# Mutations in a minibinder against an Oxalobacteraceae DUF4279 protein

The target is a DUF4279 domain-containing protein from Oxalobacteraceae.

Target sequence: MSHVRASLKRKLSRLHKRQERVSTEKLVRHTSPFFEYDASFRIFGAGKFHDEMNAVTGLVPTKLGLAGEPRFPRSTLLHKQDVWTLSSPLGYHVPLDDHVDWLLETLTPHADFLTGVIAQAGSADLCLGCLSEVPYPMIATGKSTTELIKRFDLELMFNFTCV

Starting binder sequence: MKTFNDLSELRKKLVIKTLRKPFIKRFGLTDEEFDELKEESPEELDEKFAEMFDEHPDELNDALDAFMAGGESEEDLVEDVEEVIENAE

Here is the predicted structure of the unmutated complex.
């Protein structure tokens, strides 16, 4: 048996152990050293309302863009649509459900106003992000995700990236 | 303003993955030489990536944040970071 084949079997065994450990930790609903999480609430097509949204809610959007404007200073790449984004400020190692809990708690006081904006302007979604060290990321959503989607009538978007 | 060294380890890996082409071009490497550097000298690799990243920290952090928040594809992130690097030079 070649030295390379034995080395590969050890590497595969370590990857399988990581996957099993992640499954077990998902049952406990705690942080995983293999994943970083983010959650973002996004409203599209509401550019004419952005100043009012900021003033009425007192929220500071994490990202703000207008259709046709550069995505970066001096960029030739343009925003395809207006976007207002509020991202969870929690640490990336925090469980995904905690990011969503923060969004729900932060946005609920403004729900009547923001749903009115969404109804006039376009669409909105909840984007759940996972940056993963392993090739098989695990995302699980809880009751706060369901409540946030229902309260704001959101589309759900997943952003998975393996590094 | 976050520098490369302020990033988490996973975000550093993401930056290294997306800036690979600009890095190889800048330092005159082959893909094989890059892979050797990554395997044998990860601290030197991090130093060189920090050099490149920290020339445009606001723009590159904005691209990373947009990727994580906006649901853009990895290809969109690569395009964004390549545009930032090319336009600054």
């Amino acid at each position: 048996m070649s030295h390379v084949r034995a080395s590969l079997k050890r590497k595969l065994s370590r990857l399988h152990k990581r996957q099993e450990r992640v499954s077990t930790e998902k049952l406990v609903r705690h942080t995983s050293p293999f994943f970083e999480y983010d959650a973002s609430f996004r409203i599209f097509g509401a550019g004419k309302f952005h100043d009012e949204m900021n003033a009425v809610t007192g929220l500071v959007p994490t990202k703000l863009g207008l259709a046709g404007e550069p995505r970066f200073p001096r960029s030739t790449l343009l925003h395809k649509q207006d976007v207002w984004t509020l991202s969870s400020p929690l640490g990336y190692h925090v469980p995904l459900d905690d990011h969503v809990d923060w969004l729900l708690e932060t946005l609920t006081p403004h729900a009547d106003f923001l749903t009115g904006v969404i109804a006039q302007a376009g669409s909105a979604d909840l984007c759940l992000g996972c940056l993963s060290e392993v090739p098989y990321p695990m995302i699980a959503t809880g009751k706060s995700t369901t409540e946030l989607i229902k309260r704001f009538d959101l589309e759900l978007m997943f952003n998975f990236t393996c590094v | 303003m976050k520098t490369f060294n302020d990033l988490s380890e996973l975000r550093k890996k993401l930056v290294i993955k997306t800036l690979r082409k600009p890095f190889i071009k800048r330092f005159g490497l082959t893909d094989e030489e890059f892979d050797e550097l990554k395997e044998e000298s990860p601290e030197e690799l991090d130093e060189k990536f920090a050099e490149m990243f920290d020339e445009h920290p606001d723009e590159l952090n904005d691209a990373l944040d947009a990727f994580m928040a906006g649901g853009e594809s990895e290809e969109d992130l690569v395009e964004d970071v390549e545009e930032v690097i090319e336009n600054a030079e």

All structures and binding outcomes here come from computed models of the complex, not from measurements.

1. The first candidate carries K13E and E83Q. Binder K13, in helix 1, forms a salt bridge with target E133 and touches V163; binder E83, in helix 5, hydrogen-bonds to target T76 and touches L77. Predicted binding is essentially unchanged, so the starting design remains the current lead. In a shifted pose, E13 pairs with target R14 and Q83 keeps only the L77 contact, suggesting that the original polar interactions are replaceable.

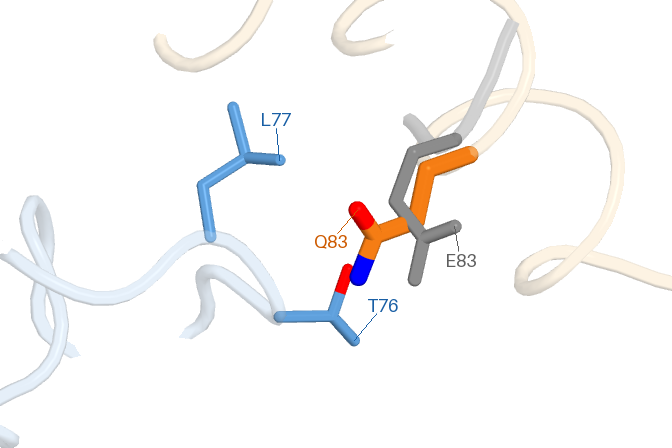
E83Q beside target T76 and L77, with the old side chain gray, the new one orange and target residues blue. Only one of the repeated predictions is pictured each time, with dashes for its possible hydrogen bonds; the text counts only contacts that most of the models share.

2. S8Q and K17F replace two hydrogen-bonding residues: loop residue S8 bonds to target E36, and K17, in helix 1, to the backbone of target C162. The candidate is predicted to bind far more weakly. No reliable placement emerges. Phenylalanine cannot donate lysine's hydrogen bond and glutamine may be too long to replace serine, but their effects cannot be separated.

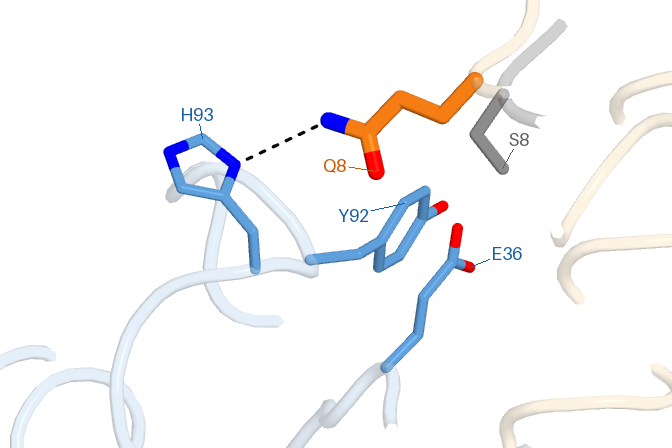
S8Q with target E36, Y92 and H93.

3. L10D and D62R alter helices 1 and 4. Binder L10 nestles among target F35, E36, L131 and E133, while D62 rests against target F72. The pair is expected to reduce affinity. The binding mode becomes uncertain; plausibly, aspartate both removes hydrophobic contact and repels the two target glutamates.

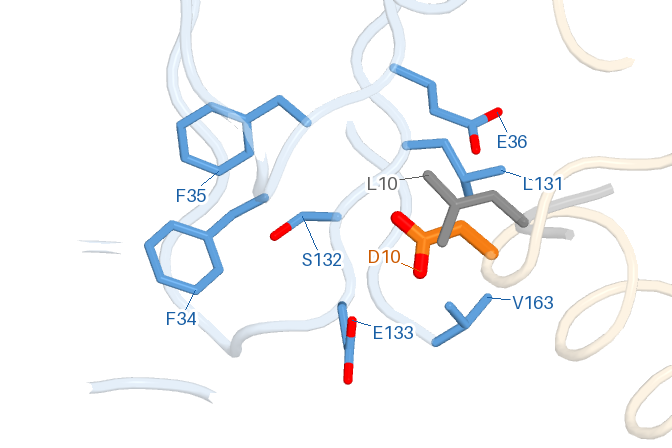
L10D among target F35, E36, L131 and E133.

4. L10Y changes the same leucine, while D80Q replaces a helix 5 residue that pairs with target R71 and touches F72. Predicted binding is weaker. The complex is not modelled with confidence. Tyrosine may be too bulky for the leucine site, or the lost charge at binder position 80 may matter.

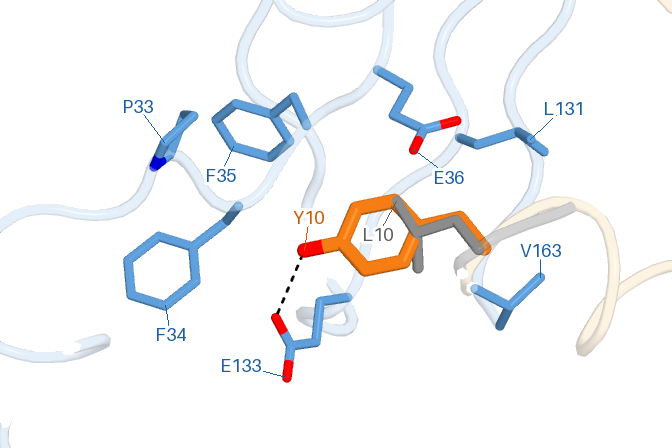
L10Y among target F35, E36, L131 and E133.

5. F67L and E72S lie in helix 4 and the following loop. Binder F67 contacts target T161 and bonds through its backbone to N159; binder E72 grazes target R71. Expected affinity stays about the same, and the current lead is retained. L67 and S72 only brush target N159 and R71, respectively, so the aromatic ring appears dispensable, although a new salt bridge from binder D62 to target K63 may compensate.

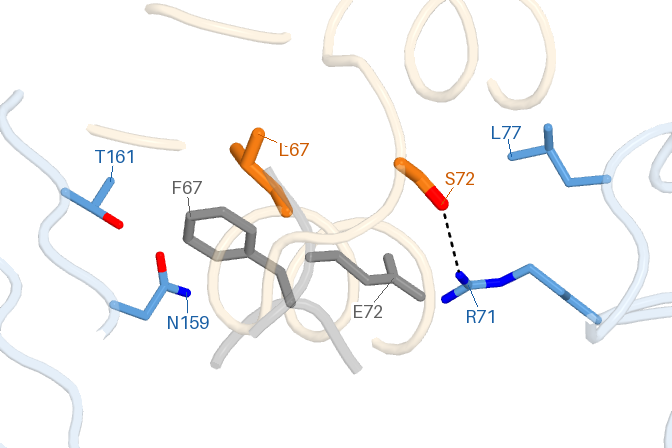
F67L and E72S with target R71, L77, N159 and T161.

6. R11K and K13Y both fall in helix 1. Binder R11 forms a salt bridge with target E36 and lies against Y92, to which it also hydrogen-bonds; binder K13 pairs with target E133. A large loss of affinity is predicted, with no dependable pose. Since position 13 tolerates glutamate in candidate 1, losing arginine's guanidinium group is a plausible cause, though the bulky tyrosine could also contribute.

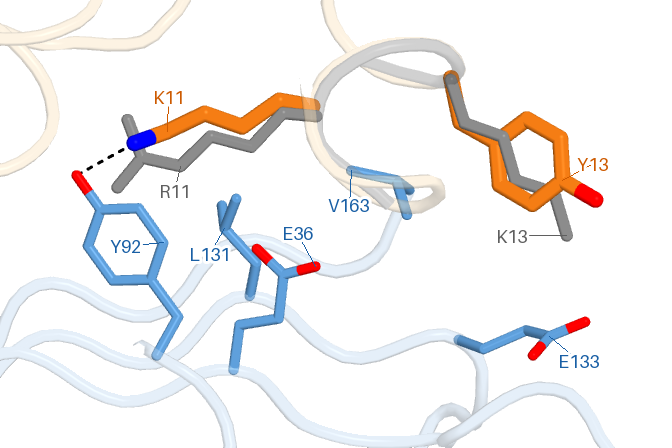
R11K and K13Y with target E36, Y92, E133 and V163.

7. K17E replaces the lysine bonded to the backbone of target C162, and G71F a loop glycine that skims target R42. Predicted binding is similar, and neither mutation is kept. The binder shifts, with E17 against target V163 and F71 against target R42 and F44. The added aromatic contact may offset the lost hydrogen bond.

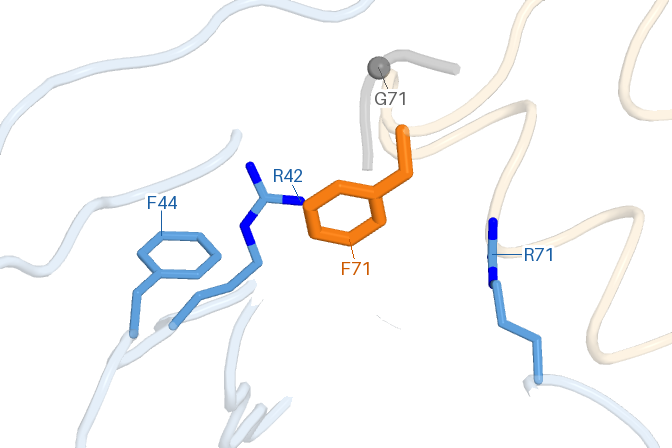
G71F with target R42, F44 and R71.

8. R11A truncates the arginine that engages target E36 and Y92. It comes with A69S in helix 4, where alanine lightly contacts target strand residues including S40 and S87. This candidate is predicted to bind much more weakly, and its placement is unresolved. Together with candidate 6, it points to a need for binder R11, although neither isolates that position.

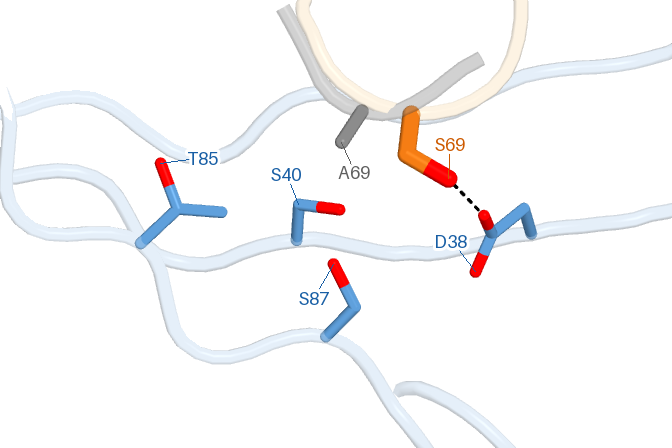
A69S with target D38, S40, T85 and S87.

9. F67N and A69Q replace the phenylalanine beside target N159 and T161 and the alanine near target S40 and S87. They are expected to enhance affinity, and the candidate becomes the current lead. Binder N67 preserves the backbone hydrogen bond to N159, while Q69 bonds through its backbone to target S40 and lies against S87. Glutamine probably fills this polar surface better than alanine, but either mutation may contribute.

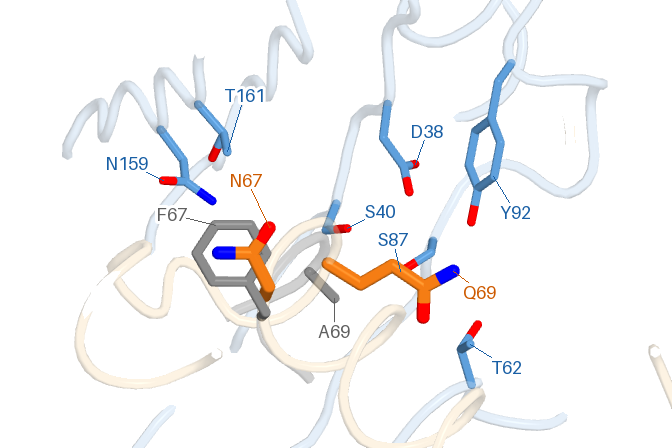
A69Q and F67N with target D38, S40, S87, N159 and T161.

10. H56M changes a loop residue with no lasting target contact, and D65L a helix 4 residue that grazes target Y92. Predicted binding is weaker than for the current lead. Neither new side chain gains a contact, and in a shifted pose binder M68 leaves target L131 and binder Q69 leaves target S87. Poorer seating of helix 4 may account for the decline.

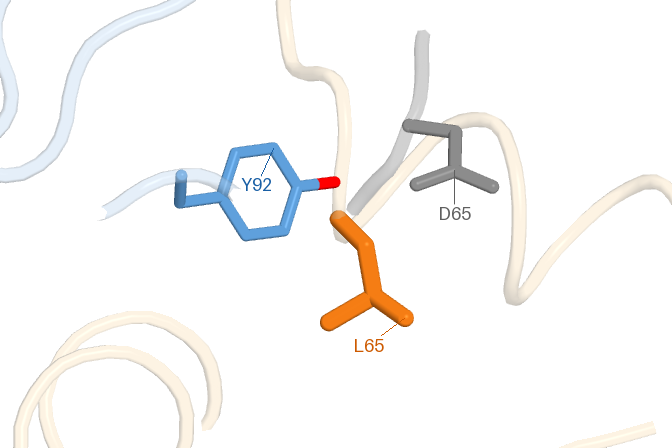
D65L beside target Y92.

11. D62E and A63L enlarge neighbors in helix 4. In the current lead, D62 touches target F72 and A63 has no persistent partner. The candidate is predicted to bind more tightly, and both mutations are carried forward. E62 forms salt bridges with target K63 and R71, and binder E59, E62 and L63 all meet target F72. The longer acid probably reaches the positive charges more easily, while leucine offers the ring a hydrophobic surface.

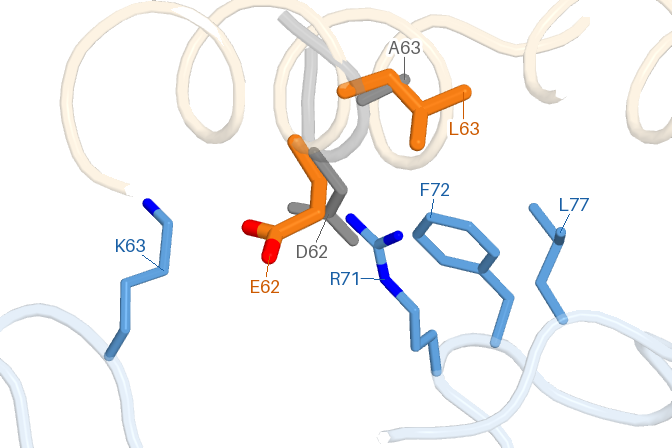
D62E and A63L with target K63, R71, F72 and L77.

12. L14M alters a helix 1 contact with target L131 and V163, and E59V a helix 4 contact with target F72. Expected affinity falls sharply. Both residues keep their partners, but the pose moves and binder L63 loses target F72. The new side-chain shapes may seat the two helices less well.

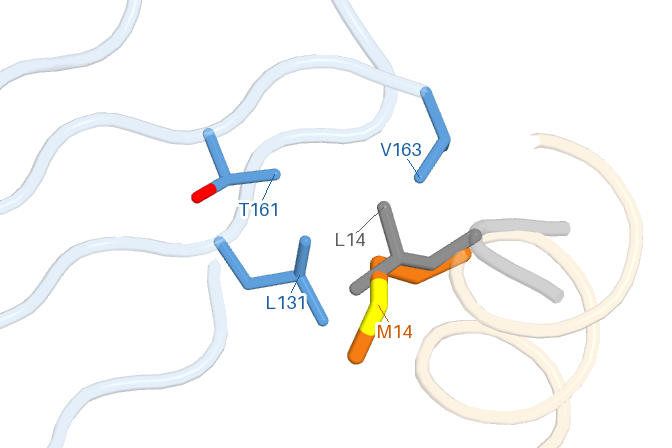
L14M with target L131, T161 and V163.

13. F27L changes a helix 1 residue without a stable target contact. E72V removes a loop acid that now pairs with target R71 and bonds through its backbone to N159. Predicted binding is far weaker. V72 touches target L77 instead, and binder E62 loses its salt bridge to target K63. Lost charge pairing is a possible cause, though E72S is tolerated in candidate 5, where E72 has no salt bridge to lose.

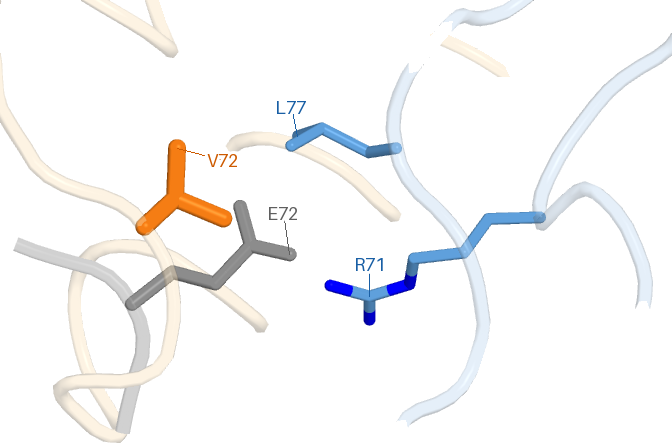
E72V with target R71 and L77.

14. E33M affects a helix 2 residue with no consistent target partner, while L63V shortens the leucine against target F72. The pair is expected to reduce affinity greatly. M33 gains no partner and V63 still reaches the ring, but binder E59 no longer does. Valine's shorter, beta-branched side chain may support this helical contact poorly.

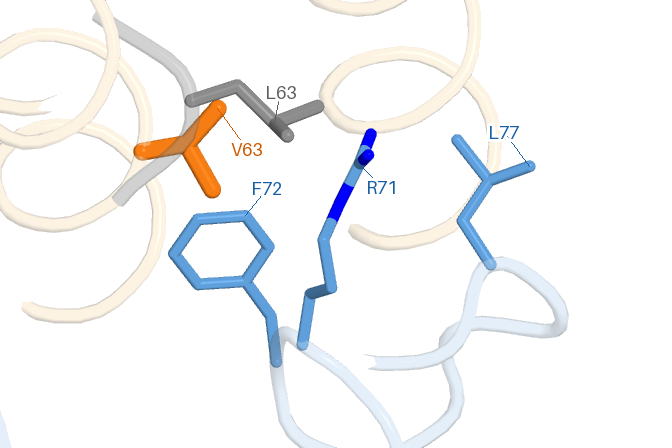
L63V with target R71, F72 and L77.

15. L10K replaces the leucine among target F35, E36, L131 and E133, and E40K reverses a helix 2 charge outside the interface. The candidate is predicted to bind far more weakly. K10 keeps those neighbors and bonds to the backbone of target P33, but the pose shifts and binder L14 loses target L131. Despite the nearby acids, this site seems to prefer an aliphatic residue.

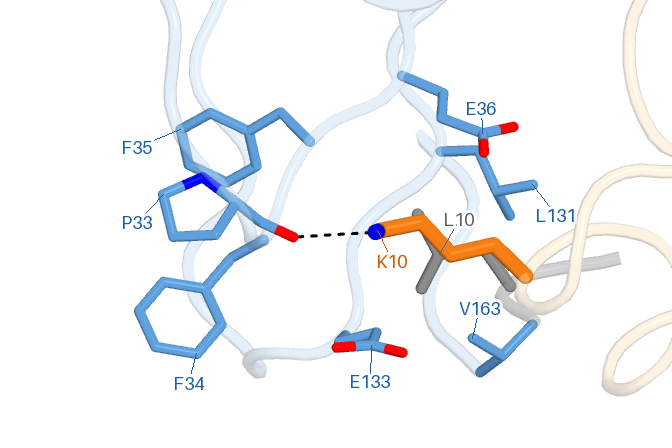
L10K among target P33, F35, E36, L131 and E133.

16. K25S and F27Y alter two helix 1 residues, neither in sustained contact with the target. Predicted binding is stronger, making this candidate the current lead. Neither new residue engages the target consistently, and the contacts do not explain the gain.

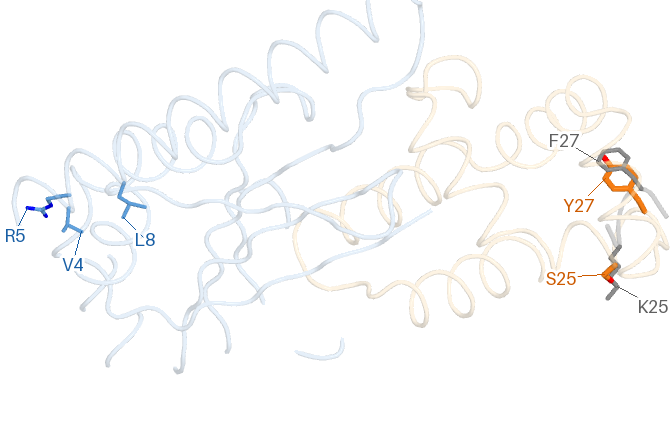
F27Y and K25S with target V4, R5 and L8.

17. E40Y and K48L replace charged residues in helices 2 and 3 that lack regular target partners. A large drop in affinity is expected. In an altered pose, Y40 meets target H16 and L48 meets target L12, while binder E62 loses its salt bridges. The added hydrophobic surface may draw the binder toward the target's N-terminal segment at the expense of the main site.

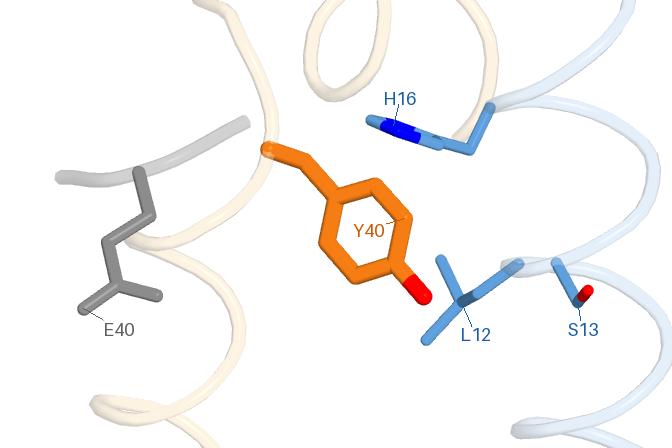
E40Y with target L12, S13 and H16.

18. E62D shortens the acid that engages target K63, R71 and F72, and N87A replaces a helix 5 residue hydrogen-bonded to target T76. Predicted binding is much weaker. D62 keeps the salt bridges but loses a backbone hydrogen bond to target K63, and A87 has no lasting contact. Binder E72 also releases target R71. Shorter reach and the missing T76 bond may both contribute.

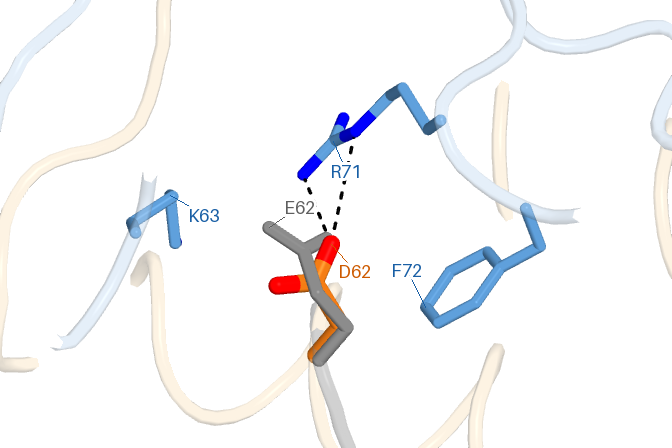
E62D with target K63, R71 and F72.

The best design is candidate 16, which carries K25S, F27Y, D62E, A63L, F67N and A69Q and is predicted to bind far more tightly than the starting binder.

Final binder sequence: MKTFNDLSELRKKLVIKTLRKPFISRYGLTDEEFDELKEESPEELDEKFAEMFDEHPDELNELLDANMQGGESEEDLVEDVEEVIENAE

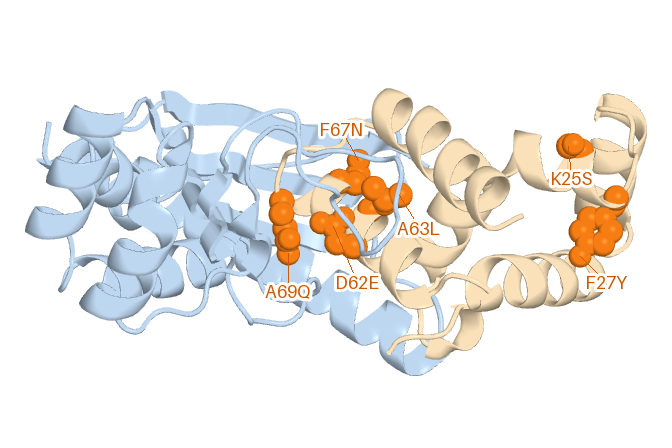
The final complex, with the target pale blue, the binder pale orange and the mutated side chains shown as orange spheres.

Because mutations come in pairs, preferences at single positions remain inferences. In binder helix 1, the predictions favor leucines at 10 and 14 against the target patch formed by F35, L131 and V163, and arginine at 11 beside target Y92. In helix 4, they favor glutamate at 62 for target K63 and R71, leucine at 63 for target F72, and amide side chains at 67 and 69 for the target's polar strands, with binder M68 lying against target Y92 and L131. Binder E72 and D80 add charge pairing with target R71, and binder E83 and N87 hydrogen-bond to target T76. Binder S25 and Y27 are favored together for no evident structural reason.

Binder positions 13, 17, 71 and 83 accept some substitutions with little predicted effect. The predictions disfavor designs that put a charged or aromatic residue at binder position 10, replace R11, shorten 62 or 63, remove the acid at 72 once it pairs with target R71, or add hydrophobic surface to helices 2 and 3.